Reading a series of minibinder changes against CopC

The target was CopC, a copper resistance protein from Enterobacteriaceae. Its site consisted of several beta strands and the adjoining loops, offering both backbone for hydrogen bonding and a number of hydrophobic side chains. The binder was a 90-residue miniprotein. All structures and binding outcomes here were computer predictions, not measurements.

Target sequence: MLILRQLSPPIKLNLQSPPKQLALSFTESLEPSFSKAELKNADGHIIPAGKPALVPKDKATLIVPVSTTFDKGQYEVDWTALSVDGHKTQGKYTFIVK

Starting binder: GSEEEEKFFEVEIPGIPAKKADKLTLRLIKLLKKELKDYKPKILIIPPPDKGGYADIVVLIKATNVSEKKIKKILKKMSKVVEEVIKENQ

Predicted starting complex, target first:
Amino acid sequence: MLILRQLSPPIKLNLQSPPKQLALSFTESLEPSFSKAELKNADGHIIPAGKPALVPKDKATLIVPVSTTFDKGQYEVDWTALSVDGHKTQGKYTFIVK
Amino acid sequence: GSEEEEKFFEVEIPGIPAKKADKLTLRLIKLLKKELKDYKPKILIIPPPDKGGYADIVVLIKATNVSEKKIKKILKKMSKVVEEVIKENQ
């Protein structure tokens, strides 16, 4: 059973488990060298992330490996995506590890 | 109106075998990009950790000018994809 909620900013997601990776999908093919996601804890400290990679059959989807160990609490994901035609976009998500 | 209206939807998919999560993630991205191609979609999927046991997948969909009717239709298609992936032998 899938659970649908419409959200209003600020976007906060409640996770039942710590994430292992983020899969971010966009409308345009990306430049992997200049596309990234950064994870921060509630104190603003950067949590180490792995090297971003594109999905081989979908160059508009970025996979960002993240640490597998998270304390309970609130985290912020800041992402930047650069398309192959030079358009830069960015966004932010908040998630809560219960 | 004439202005773009951004909408955000969270879809929680509970109880997925962790070993199926990567395949399901790619299948859901393919479906969502197809269904939302005219709505400027941005999709974030947060699959569960490790390949052991069961866990939840959380999907965040940002789309512009999408109707509630369209999202509910997409949710039904997502449910079918989940069922298909779970039933596969791999």

In the starting model, the binder's first strand paired with target I3, R5 and L7, and its second strand with target A23 and S25. Its third strand and two helices added side-chain contacts. Each candidate was made from the best design so far and compared with it. Changes always refer to binder residues.

The first candidate, F8->M/L60->F, decreased predicted affinity sharply. Binder F8, on the first strand, had rested against target L7, P9 and I11, while binder L60, on the third, met target I11, L13 and Y93. No reliable bound structure emerged. Reshaping two neighbors of target I11 may have spoiled the fit, but neither change could be blamed alone.

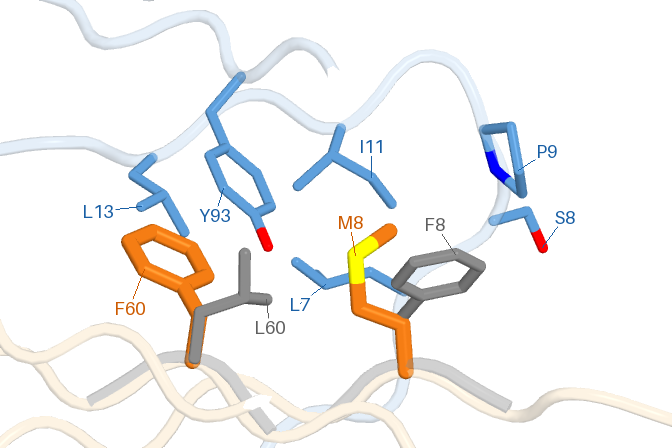
F8->M/L60->F laid onto the earlier pose near target L7, I11, L13 and Y93, with old side chains gray, new ones orange and target residues blue. Each close-up shows one of several predicted models, with close polar atoms joined by dashes; the text goes by what most predictions agree on, which may be fewer bonds.

With P48->D/D50->A, predicted affinity decreased. On the binder's second strand, P48 had only grazed target K20, and D50 had formed a salt bridge with it. Alanine could not keep that bridge, and aspartate at 48 put a charge near the hydrophobic target L15. Either might have mattered, though the new pose was too uncertain to tell.

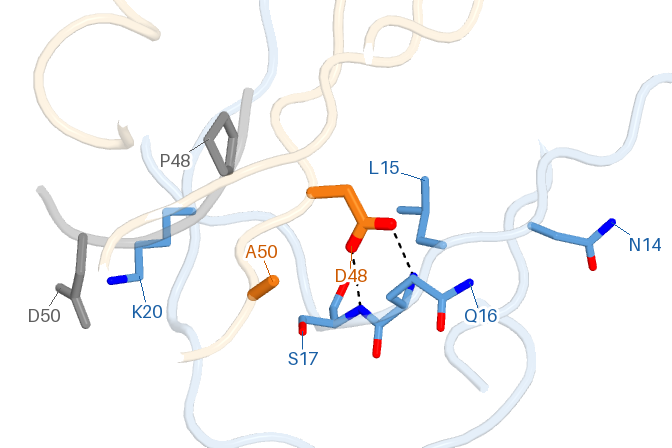
P48->D/D50->A with target L15, S17 and K20.

L26->V/I45->E brought a large decrease in predicted affinity. Binder L26, on the first helix, had touched target V55, and binder I45 had paired through its backbone with target A23. The complex could not be modelled with confidence. Valine has less reach than leucine, and a charged glutamate may have been unwelcome along the paired strands.

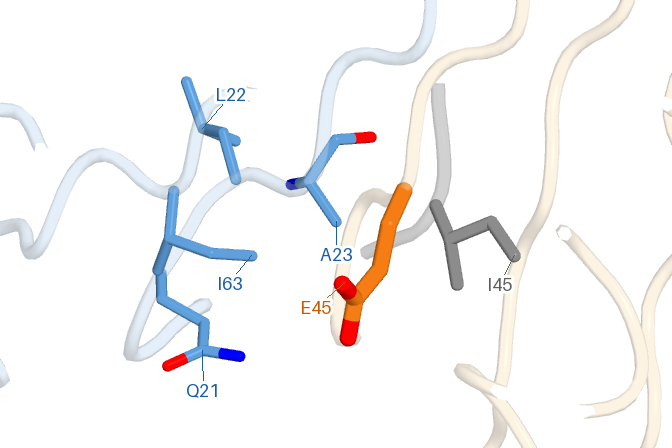
I45->E laid onto the earlier pose beside target Q21, L22, A23 and I63.

Predicted affinity also decreased with G1->M, and the pose was uncertain. The binder's first residue had made no lasting contact with the target, so the contacts offered no explanation.

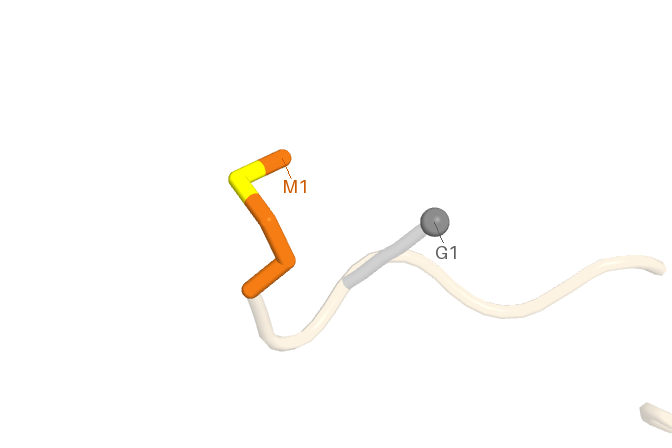
G1->M laid onto the earlier pose, with no target residue close enough to draw.

For E10->R/L26->E, predicted affinity decreased steeply. Binder E10, on the first strand, had formed a salt bridge with target R5, which arginine would replace with two like charges. Glutamate at binder 26 would meanwhile put a charge against the nonpolar target V55. Both were plausible penalties, but there was no dependable pose to check them against.

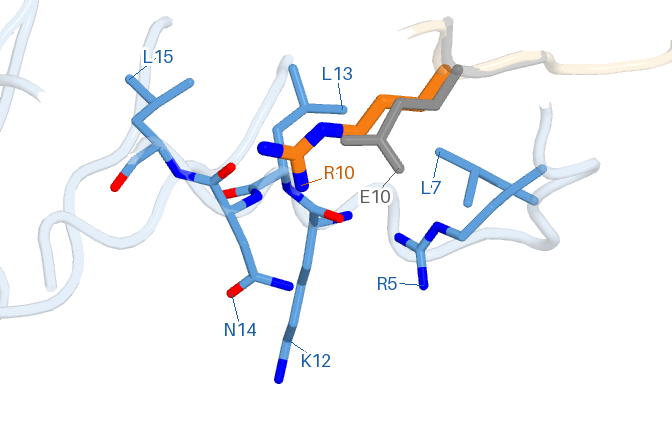
E10->R laid onto the earlier pose near target R5, L7 and L13.

P48->M increased predicted affinity. Where proline had just brushed target K20, methionine lay against target L15, S17 and P18. Binder P47 also gained a backbone hydrogen bond to target K20, and binder I46 reached target L22, although a few contacts went, including binder D50's packing against target K20. The long, flexible, nonpolar side chain probably filled space that proline had left open. This became the best design so far.

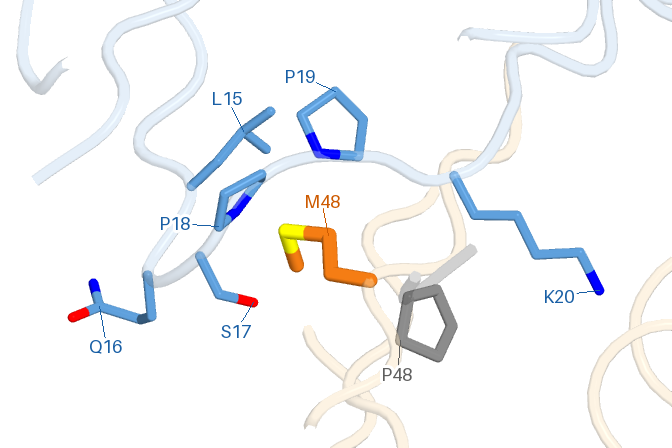
P48->M with target L15, S17, P18 and K20.

L44->V/S79->T decreased predicted affinity by a wide margin and left no trustworthy pose. Binder L44, on the second strand, had sat against target L24 and Y93, whereas binder S79, on the second helix, had scarcely reached target L2. Shortening the leucine seemed the likelier cause, though the changes were not tested separately.

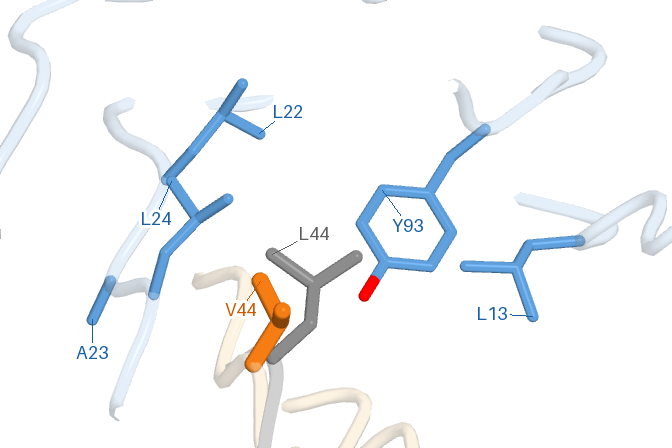
L44->V laid onto the earlier pose among target L22, L24 and Y93.

P47->V/S79->K produced a large increase in predicted affinity. Binder P47 had made a backbone hydrogen bond to target K20, and valine bonded to both target K20 and Q21. Proline lacks an amide hydrogen, so replacing it plausibly let the strand pairing extend. On the second helix, binder K79 and V82 now both touched target L2. Either region could have contributed, and both changes were carried forward.

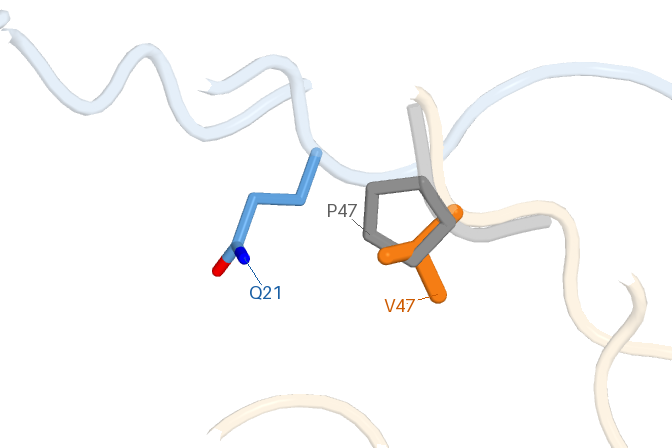
P47->V beside target Q21.

I29->V/L60->A left predicted affinity about the same. On the first helix, valine kept the contact that binder I29 had made with target S25. Alanine at binder 60 still touched target L13 but no longer I11 or Y93, suggesting that those two contacts were dispensable here. The pair was not kept.

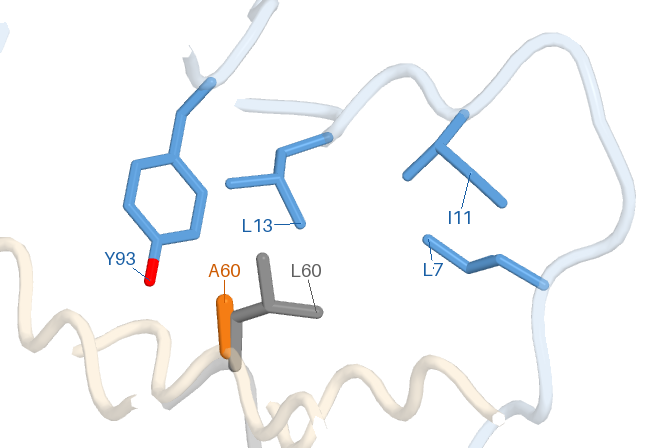
L60->A with target L7, I11, L13 and Y93.

L60->I on its own decreased predicted affinity. Isoleucine likewise kept target L13 and lost I11 and Y93, so those losses hardly explained the difference from alanine. Binder E10 also lost its contact with target L13. Perhaps a side chain branching close to the backbone sat awkwardly here and disturbed its neighbors.

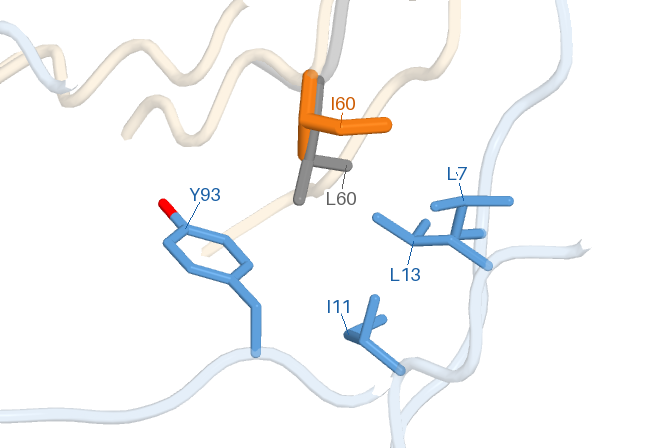
L60->I with target L7, I11, L13 and Y93.

Predicted affinity was essentially unchanged by V82->A, which was not adopted. Binder V82 had touched target L2, and alanine fell short of it. Binder V11, I13 and L75 also served that leucine, which may have made this contact redundant.

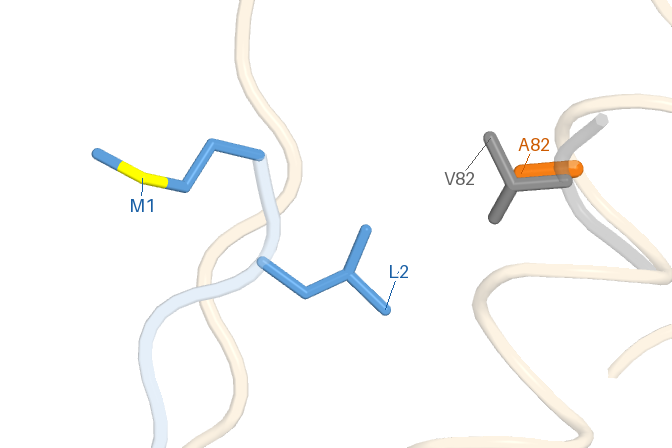
V82->A near target M1 and L2.

With E10->F/P49->Y, predicted affinity decreased greatly. Phenylalanine at binder 10 kept the backbone bond to target R5 and lay against target R5, L7 and L13, but could not form the salt bridge. Tyrosine at binder 49 touched target K20, as proline had. The lost charge pair was the clearest suspect, consistent with the arginine candidate, though both times a second change was present.

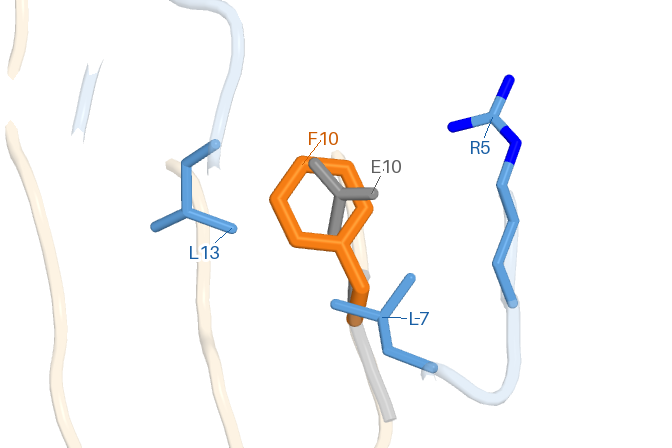
E10->F with target R5, L7 and L13.

F9->L/I46->L made no real difference to predicted affinity. Leucine at binder 9 still met target L4 and Q6, and leucine at binder 46 still met target L15, P19 and L22. A few contacts elsewhere dropped out, but both positions appeared to tolerate another sizeable hydrophobic residue. The best design so far stayed as it was.

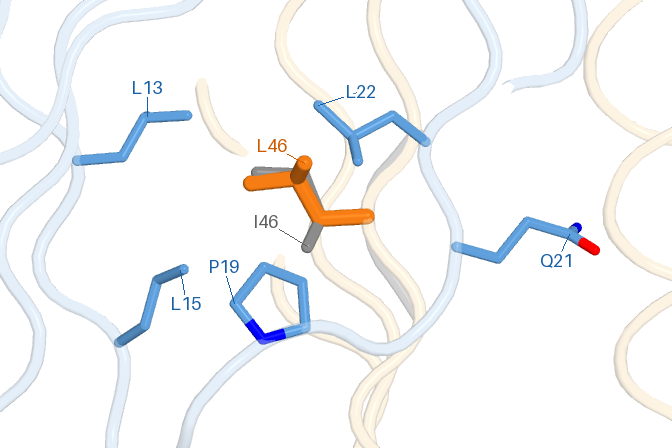
I46->L among target L15, P19 and L22.

I45->L/D50->A increased predicted affinity. Leucine kept binder 45's backbone bond to target A23, and binder D50 by now had no stable target contact for alanine to lose, unlike in the earlier attempt. Nearby, binder V47 gained packing against target K20 and binder P49 a backbone hydrogen bond to target S17, while binder I29 and K33 lost contacts around target S25 and F26. The second strand may have settled more snugly, though neither change could be credited alone. Both were kept.

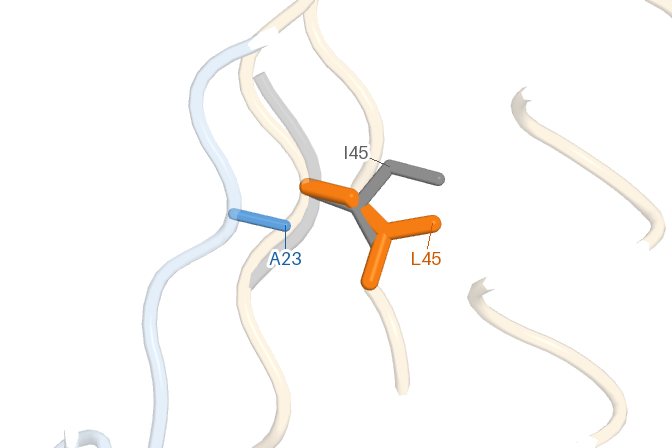
I45->L beside target A23.

After E12->Y, predicted affinity held about level. Binder E12, on the first strand, had paired with the backbone of target I3 and formed a salt bridge with target R5. Tyrosine kept the pairing and traded the bridge for packing against target I3, apparently an even exchange. It was not carried forward.

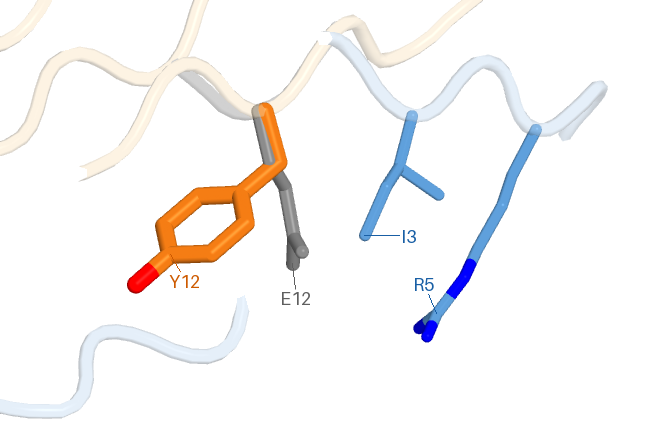
E12->Y with target I3 and R5.

F8->E/V47->A caused a major decrease in predicted affinity, even though both positions kept their backbone hydrogen bonds. Glutamate at binder 8 still touched target I11, but placed a charge where a nonpolar ring had been. Alanine at binder 47 lost its packing against target K20, as did binder P49. Either effect could have been costly.

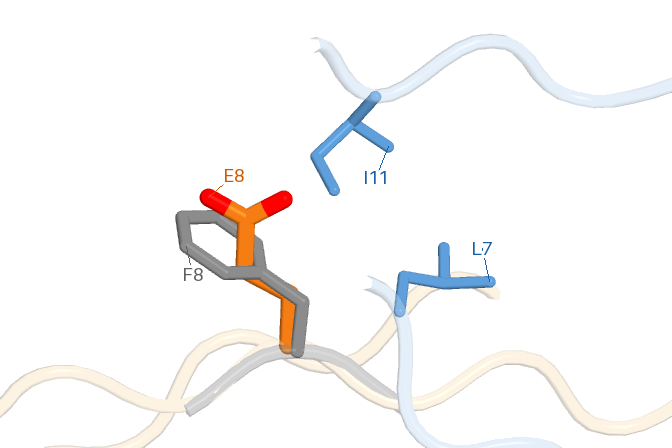
F8->E beside target L7 and I11.

Predicted affinity decreased heavily with I46->L/V47->P. Leucine at binder 46 retained target L15, P19 and L22, while proline at binder 47 kept the backbone bond to target K20 but lost the one to Q21. Since leucine had been tolerated in an earlier pair, proline was the probable cause, supporting the idea that this position needed a backbone amide hydrogen.

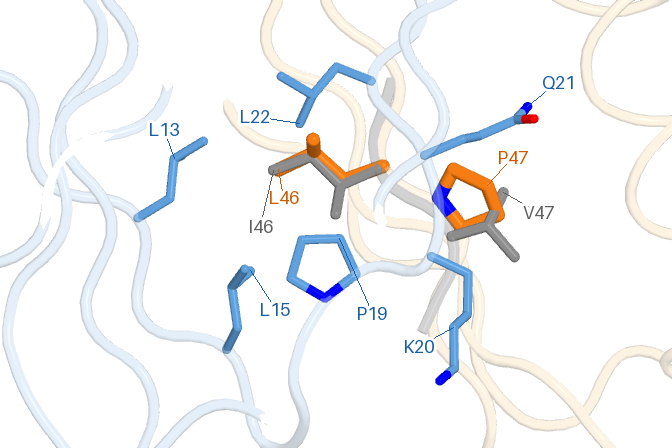
I46->L/V47->P with target L15, P19, K20, Q21 and L22.

F8->Y left predicted affinity roughly where it was, and was not kept. Tyrosine preserved the backbone bond to target L7 and the contact with target I11, suggesting that the ring did the same job with or without a hydroxyl.

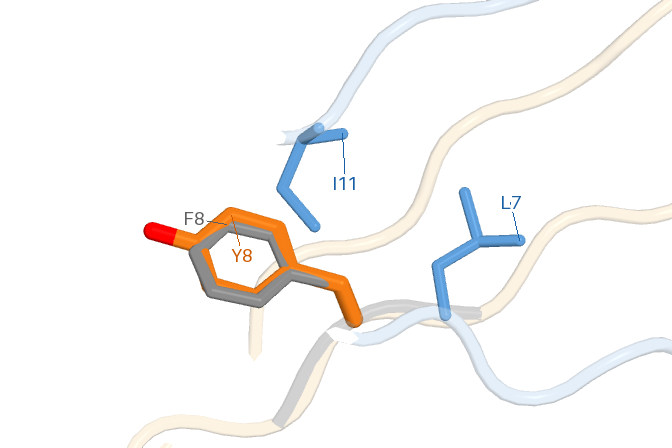
F8->Y beside target L7 and I11.

The best design overall carried I45->L/P47->V/P48->M/D50->A/S79->K. Its predicted affinity was far higher than that of the starting binder, and its interface was modelled with confidence.

Final binder: GSEEEEKFFEVEIPGIPAKKADKLTLRLIKLLKKELKDYKPKILLIVMPAKGGYADIVVLIKATNVSEKKIKKILKKMKKVVEEVIKENQ

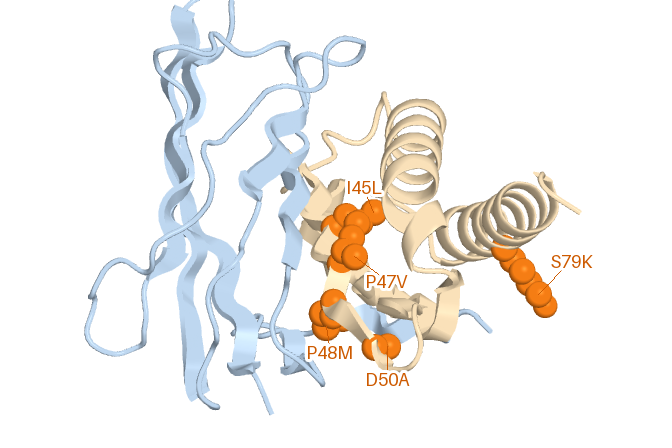
The final complex, with the target pale blue, the binder pale orange and the side chains that differ from the start as orange spheres.

Taken together, the predictions favored a binder that paired two strands with the target, using binder 8, 10 and 12 along target L7, R5 and I3, and binder 43, 45 and 47 along target S25, A23, Q21 and K20. On the first strand they favored an aromatic ring at binder 8 against target I11 and glutamate at binder 10 opposite target R5, while binder 9 and 12 were more forgiving. On the second they favored leucine at binder 44 and 45, isoleucine or leucine at 46, valine at 47, and methionine at 48 reaching target L15 and S17. Leucine at binder 26 and 60 and lysine at 79 completed the preferred set, although the side chains at 60 and 82 could be trimmed to alanine at little predicted cost.

The predictions argued against proline at binder 47 or 48 and isoleucine at 60. More tentatively, since these came only in pairs, they also disfavored acidic residues at binder 8, 26, 45 or 48, shortening the leucine at 44, and giving up the negative charge at 10.